Point mutations in an antibody Fv modelled against a DUF2283 protein

The starting design is an antibody Fv that sits across the strands and adjoining loops of a DUF2283 domain-containing protein from Hyphomicrobiales. All structures and binding effects described here come from computation, not experiment.

Target: MQVTYDPAVNAAYITLGKEPGELKTVQVSDEVLIDFDANGVIYGIELLDARRQLALENDLELTVEVAGRSLKLPLVVGD

Starting design: VH: QVQLVESGGGVVQPGGSLRLSCAASGFTSSYRFMHWVRQVPGKGLEWVAIISSNGKNKYYADSVQGRFTISRDNSKKTLFLRMNSLRAEDTAVYYCAKYQILRLGIDYWGQGTLVTVSS VL: DIQMTQSPSTLSASVGDRVTITCRASQGDEDYLAWYQQKPGKAPKLLIYKASTLHSGVPSRFSGSGSGTEFTLTITSLQPEDFATYYCQQLFDDYTFGQGTKVEIK

Modelled complex:
Amino acid sequence: MQVTYDPAVNAAYITLGKEPGELKTVQVSDEVLIDFDANGVIYGIELLDARRQLALENDLELTVEVAGRSLKLPLVVGD
Amino acid sequence: QVQLVESGGGVVQPGGSLRLSCAASGFTSSYRFMHWVRQVPGKGLEWVAIISSNGKNKYYADSVQGRFTISRDNSKKTLFLRMNSLRAEDTAVYYCAKYQILRLGIDYWGQGTLVTVSS
Amino acid sequence: DIQMTQSPSTLSASVGDRVTITCRASQGDEDYLAWYQQKPGKAPKLLIYKASTLHSGVPSRFSGSGSGTEFTLTITSLQPEDFATYYCQQLFDDYTFGQGTKVEIK
């Protein structure tokens, strides 16, 4: 999983897939787009107002819960 | 395949106005961030403006701030640049361009439309 | 504001030569830089993004390096189709281009 961030417009792209072919884009809201690959698997997510939507105001980390366990993954944001 | 086609260029007097259009087509989404970039013939590239995918966030180069307005109509897959108070230094080929946050780069460009500001 | 300076402004080279173009930013500490190729009468094409990542379909003889304030574009074996003007673009705080480097046949 990779996050690419443009600070000039405060927008981010979260890449979840590999080797993209043709992508199908769905607008989920005014500030959220999802890209799917040809198999209907999520390739990536585009976020507007990214600092607010990623909740980056206090911490630069992602919490992942799997089977009641939490992993904290630091996010590196280039400024 | 994404194609971008600019239109609306022409000759206009100083102080005049002009509206450029950019039509997007193809299988890939054209609802991404879009730029206008200009180039004086024989000179380098100059960034002009950017608009967000939802059309709500707009940023301009200092040289055009207050005179140019970027906008879009996503239902028609069309990008616009309204240019007011035109000056001789605005004479250029104007490109529309698709910006990819994923790459931090402009991956598709139109072929441009010429704007000439002359008295 | 970040200013971008390319060098050289013009470069003469022969087919098969190794060519290096430099782009300097007035400030910055990231790899937020793209390279474009433009042929006369045509729109620019993206070559490299994030300083060193090759765009899809770009020949492997092209490479980019650098970070912070100094970046290079290298063509390891110049081909006839590579005679063009090359531009860098910073994405640190806006979208400013360098002034361009014209690569001409010797």
């Amino acid at each position: 999983m990779q996050v690419t961030y443009d600070p000039a417009v405060n927008a981010a792209y979260i890449t979840l897939g590999k080797e993209p072919g043709e992508l199908k884009t769905v607008q989920v809201s005014d500030e959220v787009l999802i890209d799917f690959d040809a198999n209907g698997v999520i390739y990536g997510i585009e976020l507007l107002d990214a600092r607010r939507q990623l909740a980056l105001e206090n911490d630069l980390e992602l919490t992942v819960e799997v089977a009641g366990r939490s992993l904290k993954l630091p996010l590196v944001v280039g400024d | 395949q994404v194609q971008l086609v600019e239109s609306g260029g022409g000759v206009v007097q100083p102080g005049g106005s002009l509206r450029l259009s950019c039509a997007a087509s193809g299988f890939t989404s054209s609802y991404r961030f879009m730029h206008w970039v200009r180039q004086v013939p024989g000179k380098g590239l100059e960034w002009v403006a950017i608009i967000s995918s939802n059309g709500k966030n707009k940023y301009y180069a200092d040289s055009v701030q207050g005179r140019f307005t970027i906008s879009r109509d996503n239902s028609k897959k069309t990008l616009f640049l309204r240019m007011n108070s035109l000056r001789a230094e605005d004479t250029a080929v104007y490109y529309c361009a698709k910006y990819q946050i994923l790459r931090l780069g402009i991956d598709y460009w139109g072929q441009g439309t010429l704007v000439t500001v002359s008295s | 504001d970040i200013q971008m300076t390319q060098s050289p402004s013009t470069l003469s080279a022969s087919v098969g030569d190794r060519v290096t173009i430099t782009c300097r930013a007035s400030q910055g500490d990231e790899d937020y830089l793209a390279w474009y190729q433009q042929k006369p009468g045509k729109a620019p094409k993206l070559l490299i993004y994030k300083a060193s990542t090759l765009h899809s379909g770009v020949p492997s003889r092209f490479s980019g390096s650098g970070s912070g304030t100094e970046f290079t574009l290298t063509i390891t074996s110049l081909q006839p189709e590579d005679f063009a003007t090359y531009y860098c673009q910073q994405l640190f705080d806006d979208y400013t281009f360098g002034q361009g480097t014209k690569v001409e046949i010797k």

Fv residues are labelled HC (heavy chain) or LC (light chain) and numbered sequentially along each chain. Unlabelled residues belong to the target.

HC Phe33, Ile50 and Ile101 cover a hydrophobic patch comprising Val9, Ala11, Ala12, Tyr13 and Leu48. HC Arg32 forms salt bridges with Asp35 and Glu46, and HC Lys56 with Asp30. HC Tyr99 and LC Tyr95 both hydrogen-bond to Asp6, while LC Lys50 bonds to Thr4 and LC Tyr32 to the Tyr5 backbone. Each mutant is built on and compared with the reference, the best design so far.

(1) LC Tyr95Arg, in CDR-L3, is expected to bind about as well as the starting design. A salt bridge replaces the hydrogen bond to Asp6, and packing on Ala8 disappears. The pose shifts, and HC Tyr99 loses its own bond to Asp6, so gains and losses may cancel.

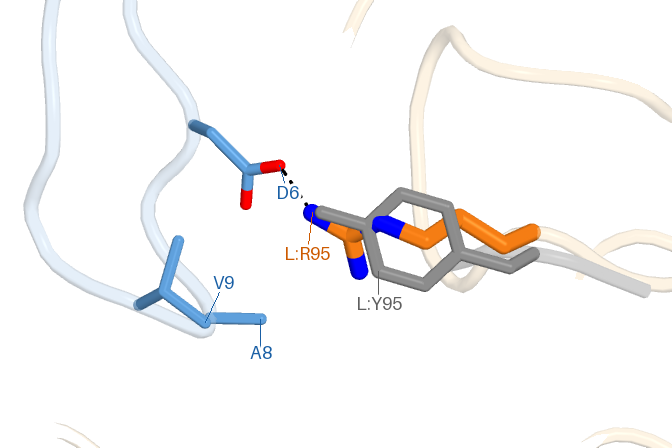
LC Tyr95Arg near target Asp6, Ala8 and Val9, with the old binder overlaid on the new pose (old side chain gray, new orange, target blue). Here and below, any dashes link polar atoms that lie close in one sampled model; the text follows the consensus of the predictions, so the two can differ.

(2) HC Phe27Leu leaves predicted binding essentially unchanged. This CDR-H1 ring only grazes Glu22, and leucine makes no lasting contact, so little appears to be at stake.

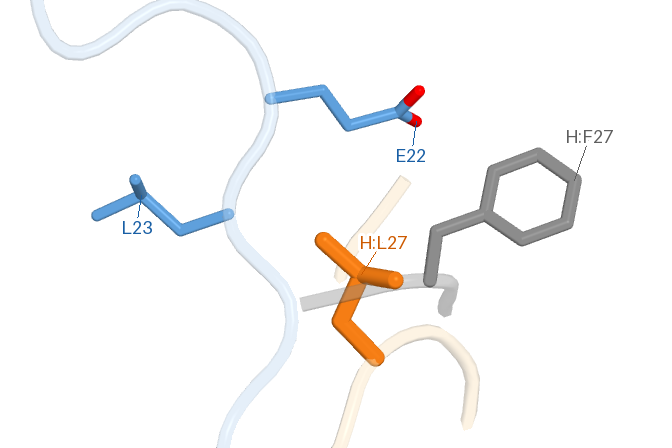
HC Phe27Leu with target Glu22 and Leu23.

(3) HC Ser53Trp is expected to be a stronger binder and becomes the reference. The small CDR-H2 serine scarcely reaches Leu33, Glu46 and Leu48. Tryptophan lies against Gln27, Asp30, Glu31, Val32, Leu33 and Leu48 and hydrogen-bonds to Glu46. Its broad ring and NH donor probably suit this underused surface, where hydrophobic and acidic residues meet.

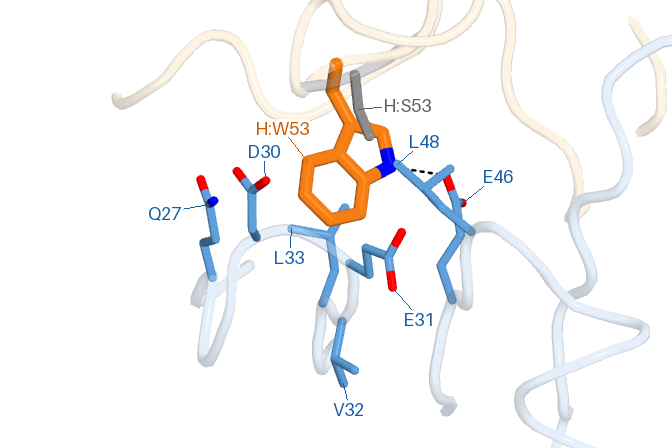
HC Ser53Trp with target Gln27, Asp30 to Leu33, Glu46 and Leu48.

(4) LC Phe92Leu makes no appreciable difference to expected binding. Phenylalanine brushes Pro7, and leucine brushes Pro7 and Ala8, consistent with a peripheral role in CDR-L3.

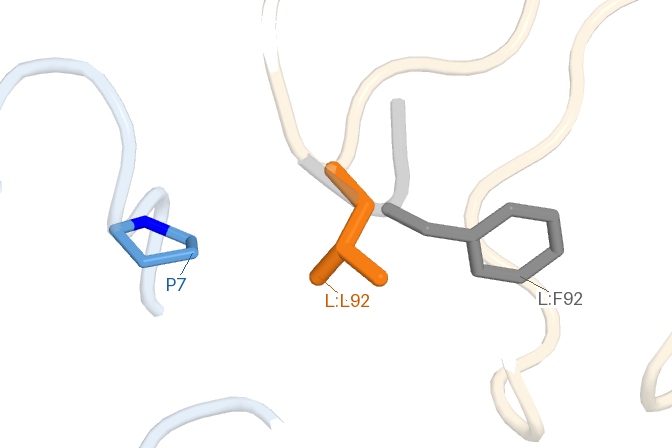
LC Phe92Leu beside target Pro7.

(5) LC Tyr95Trp is expected to be a much weaker binder. The larger ring still rests on Ala8 and adds Val9, but gives up both the packing and the hydrogen bond with Asp6. Extra hydrophobic contact seems a poor substitute for a well-placed hydroxyl.

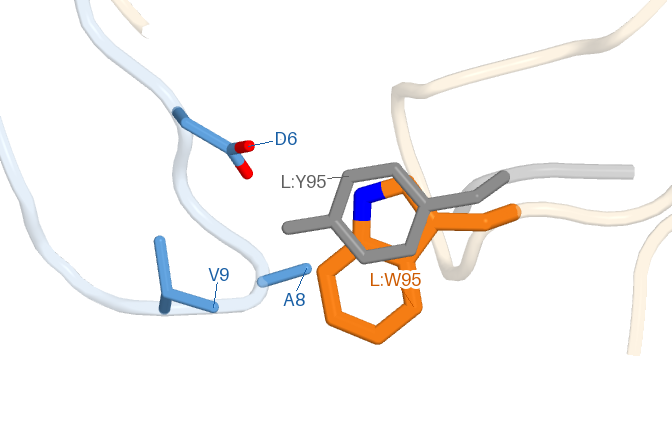
LC Tyr95Trp with target Asp6, Ala8 and Val9.

(6) HC Trp53Met yields a weaker predicted binder. Methionine retains Glu31, Leu33 and Leu48 but loses Gln27, Asp30, Val32 and the bond to Glu46, and HC Tyr31 also loses packing. A slender hydrophobic chain apparently cannot replace the indole's breadth and donor group.

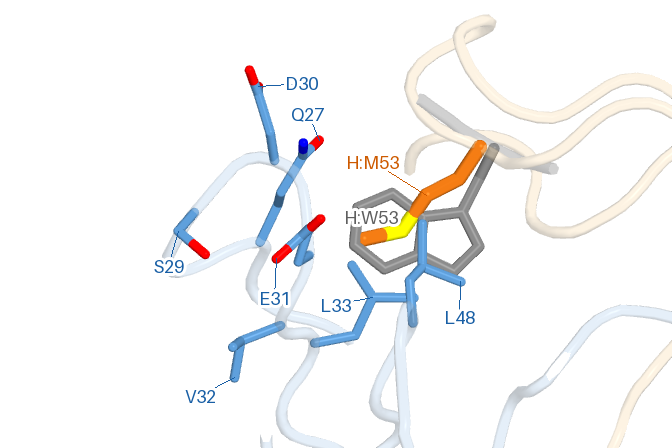
HC Trp53Met with target Gln27, Ser29 to Leu33, and Leu48.

(7) HC Phe33Tyr, in CDR-H1, is expected to match the reference. The ring stays on Val9, Ala11 and Leu48, and the new hydroxyl bonds to Glu46. HC Tyr31 meanwhile loses its hold on Thr25, Gln27 and Leu33, which may offset the gain.

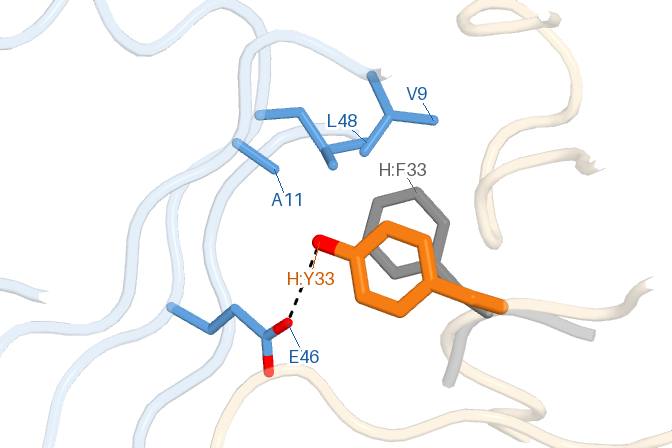
HC Phe33Tyr with target Val9, Ala11, Glu46 and Leu48.

(8) With LC Tyr95Leu, a far weaker binder is expected. Leucine keeps none of tyrosine's steady contacts with Asp6 and Ala8. Of the three replacements, only arginine still engages Asp6, and only arginine preserves predicted binding, suggesting that this carboxylate needs a polar partner here.

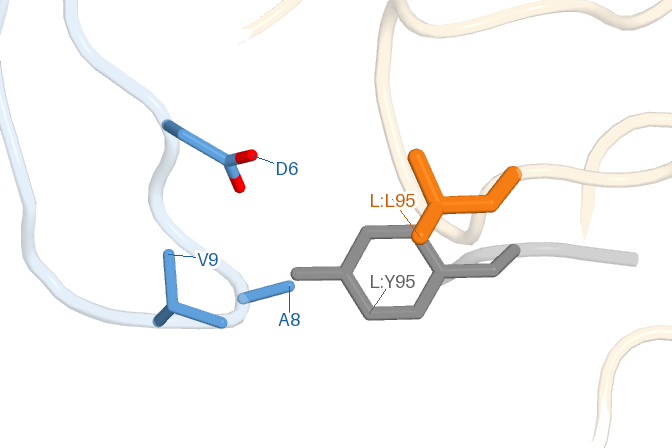
LC Tyr95Leu with target Asp6, Ala8 and Val9.

(9) LC Asp94Leu is expected to be a stronger binder and is carried forward with HC Trp53 as the reference. Both side chains merely skim Ala8 from CDR-L3, so direct contact does not explain the gain. Nearby, HC Tyr99 and Leu104 gain packing on Asp6, and LC Tyr32 on Tyr5. Removing a negative charge near an acidic surface may help, as may a subtle settling of the loop.

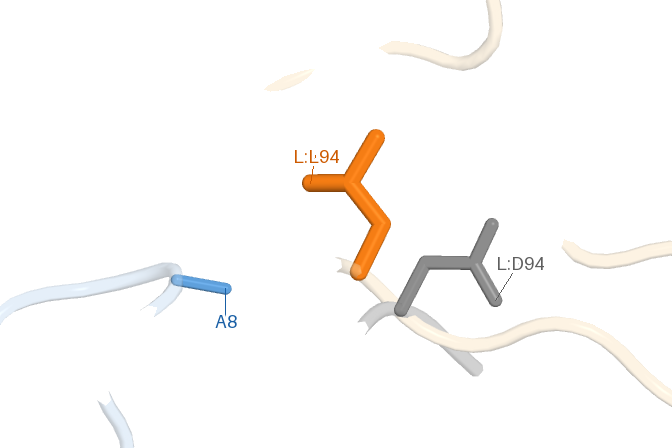
LC Asp94Leu beside target Ala8.

(10) LC Leu94Met gives a weaker expected binder. Even the faint contact with Ala8 goes, though this hardly accounts for the result. Since methionine is also uncharged, side-chain shape probably matters here too.

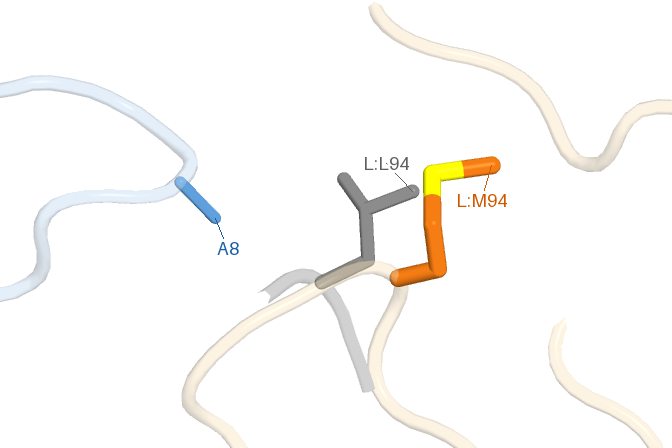
LC Leu94Met beside target Ala8.

(11) HC Ser52Phe, in CDR-H2, is also expected to be a weaker binder. The ring keeps serine's contact with Leu48 and reaches Val9, but HC Ile50 and Tyr59 lose Val9, and HC Phe33 loses Ala11. The added bulk seems to displace neighbours from an already covered patch.

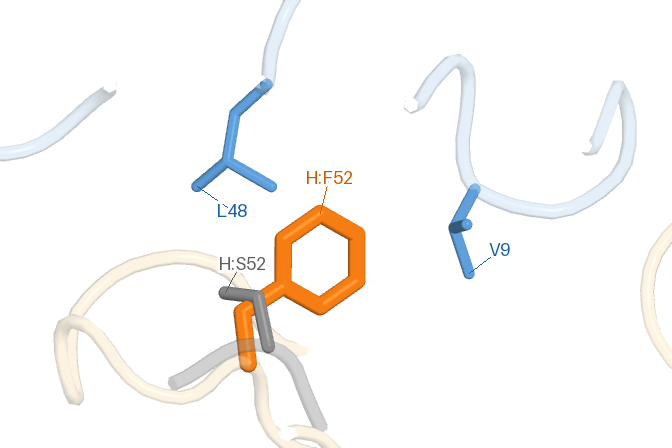
HC Ser52Phe with target Val9 and Leu48.

(12) LC Leu91Ile is neutral for predicted binding. Leucine lightly touches Asp6 and Pro7 from CDR-L3, and isoleucine only Asp6. LC Tyr32 loses its bond and packing with Tyr5 at no evident cost.

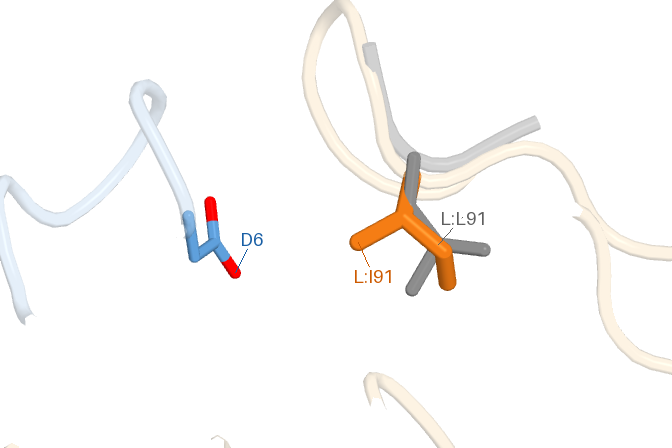
LC Leu91Ile beside target Asp6.

(13) LC Lys50Arg, in CDR-L2, is expected to bind on a par with the reference. The hydrogen bond to Thr4 gives way to glancing contacts with Gln2 and Thr4, so that bond alone appears dispensable.

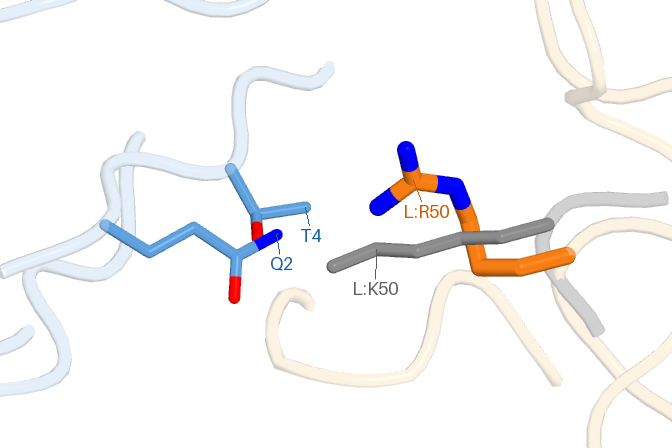
LC Lys50Arg with target Gln2 and Thr4.

(14) LC Lys50His is expected to make a weaker binder. Histidine also forfeits the Thr4 bond, keeping only a slight touch. HC Tyr99 and Ile101 lose packing on Asp6, and LC Tyr32 loses its bond to Tyr5. The contrast with arginine suggests a preference for a long, positively charged side chain, which histidine, shorter and mostly neutral, does not supply.

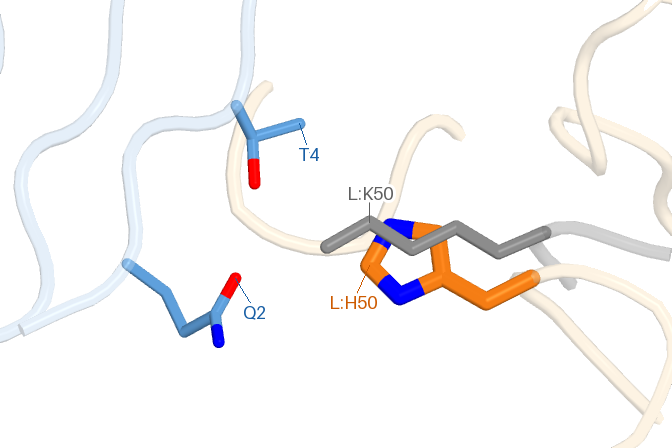
LC Lys50His with target Gln2 and Thr4.

(15) For HC Asn54His, the expectation is a weaker binder. Asparagine hydrogen-bonds to the Asp30 backbone and contacts Leu48, whereas histidine lies against both without the bond. Adjacent HC Trp53 also loses its bond to Glu46, so the compact amide may help position this part of CDR-H2.

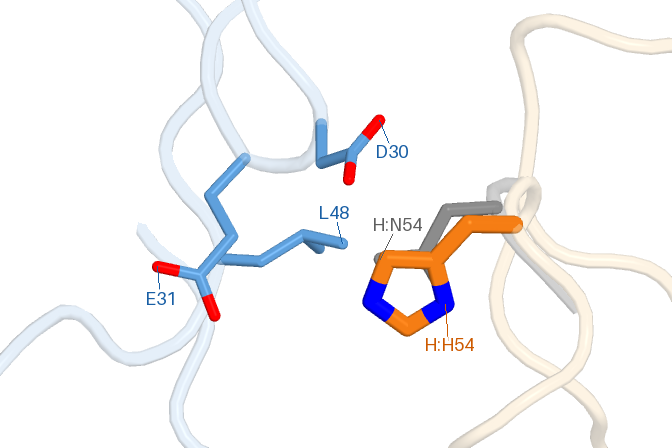
HC Asn54His with target Asp30, Glu31 and Leu48.

(16) LC Asp29Ser leaves expected binding where it was. Neither side chain makes a persistent target contact from CDR-L1, and removing a negative charge here brings no apparent benefit.

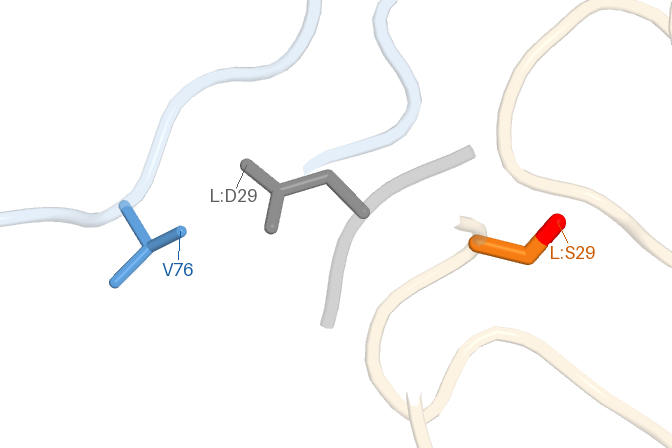
LC Asp29Ser with target Val76.

The best design overall is mutant 9, HC Ser53Trp + LC Asp94Leu. It is expected to be a much stronger binder than the starting design, although confidence in its modelled interface is moderate.

Final design: VH: QVQLVESGGGVVQPGGSLRLSCAASGFTSSYRFMHWVRQVPGKGLEWVAIISWNGKNKYYADSVQGRFTISRDNSKKTLFLRMNSLRAEDTAVYYCAKYQILRLGIDYWGQGTLVTVSS VL: DIQMTQSPSTLSASVGDRVTITCRASQGDEDYLAWYQQKPGKAPKLLIYKASTLHSGVPSRFSGSGSGTEFTLTITSLQPEDFATYYCQQLFDLYTFGQGTKVEIK

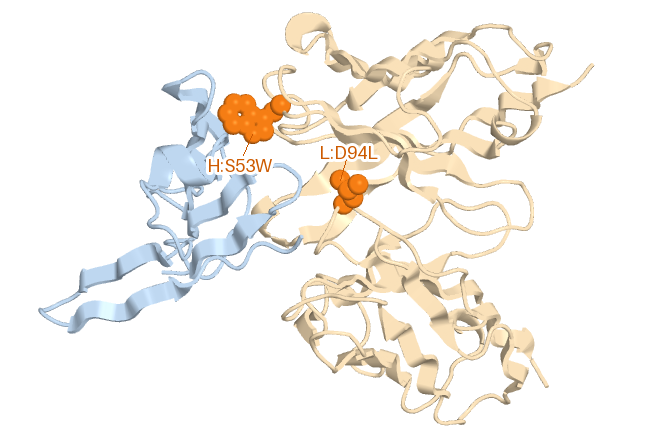
The final complex, with the target pale blue, the Fv pale orange and the mutated side chains as orange spheres.

For this target, the predictions favor a broad aromatic donor, tryptophan, at HC 53 to span the surface from Gln27 to Leu48 and bond to Glu46. Beside it they favor a small residue at HC 52 and asparagine at HC 54. Asp6 calls for a polar partner at LC 95, with tyrosine retained and arginine comparable in the starting design. Leucine is preferred at LC 94, lysine or arginine at LC 50, and either phenylalanine or tyrosine at HC 33. HC Arg32, Lys56, Tyr99 and Ile101 also carry the modelled interface, but are not varied. The predictions argue against removing the LC 95 interaction with Asp6, crowding Val9 from HC 52, and placing histidine at HC 54 or LC 50 or methionine at HC 53 or LC 94.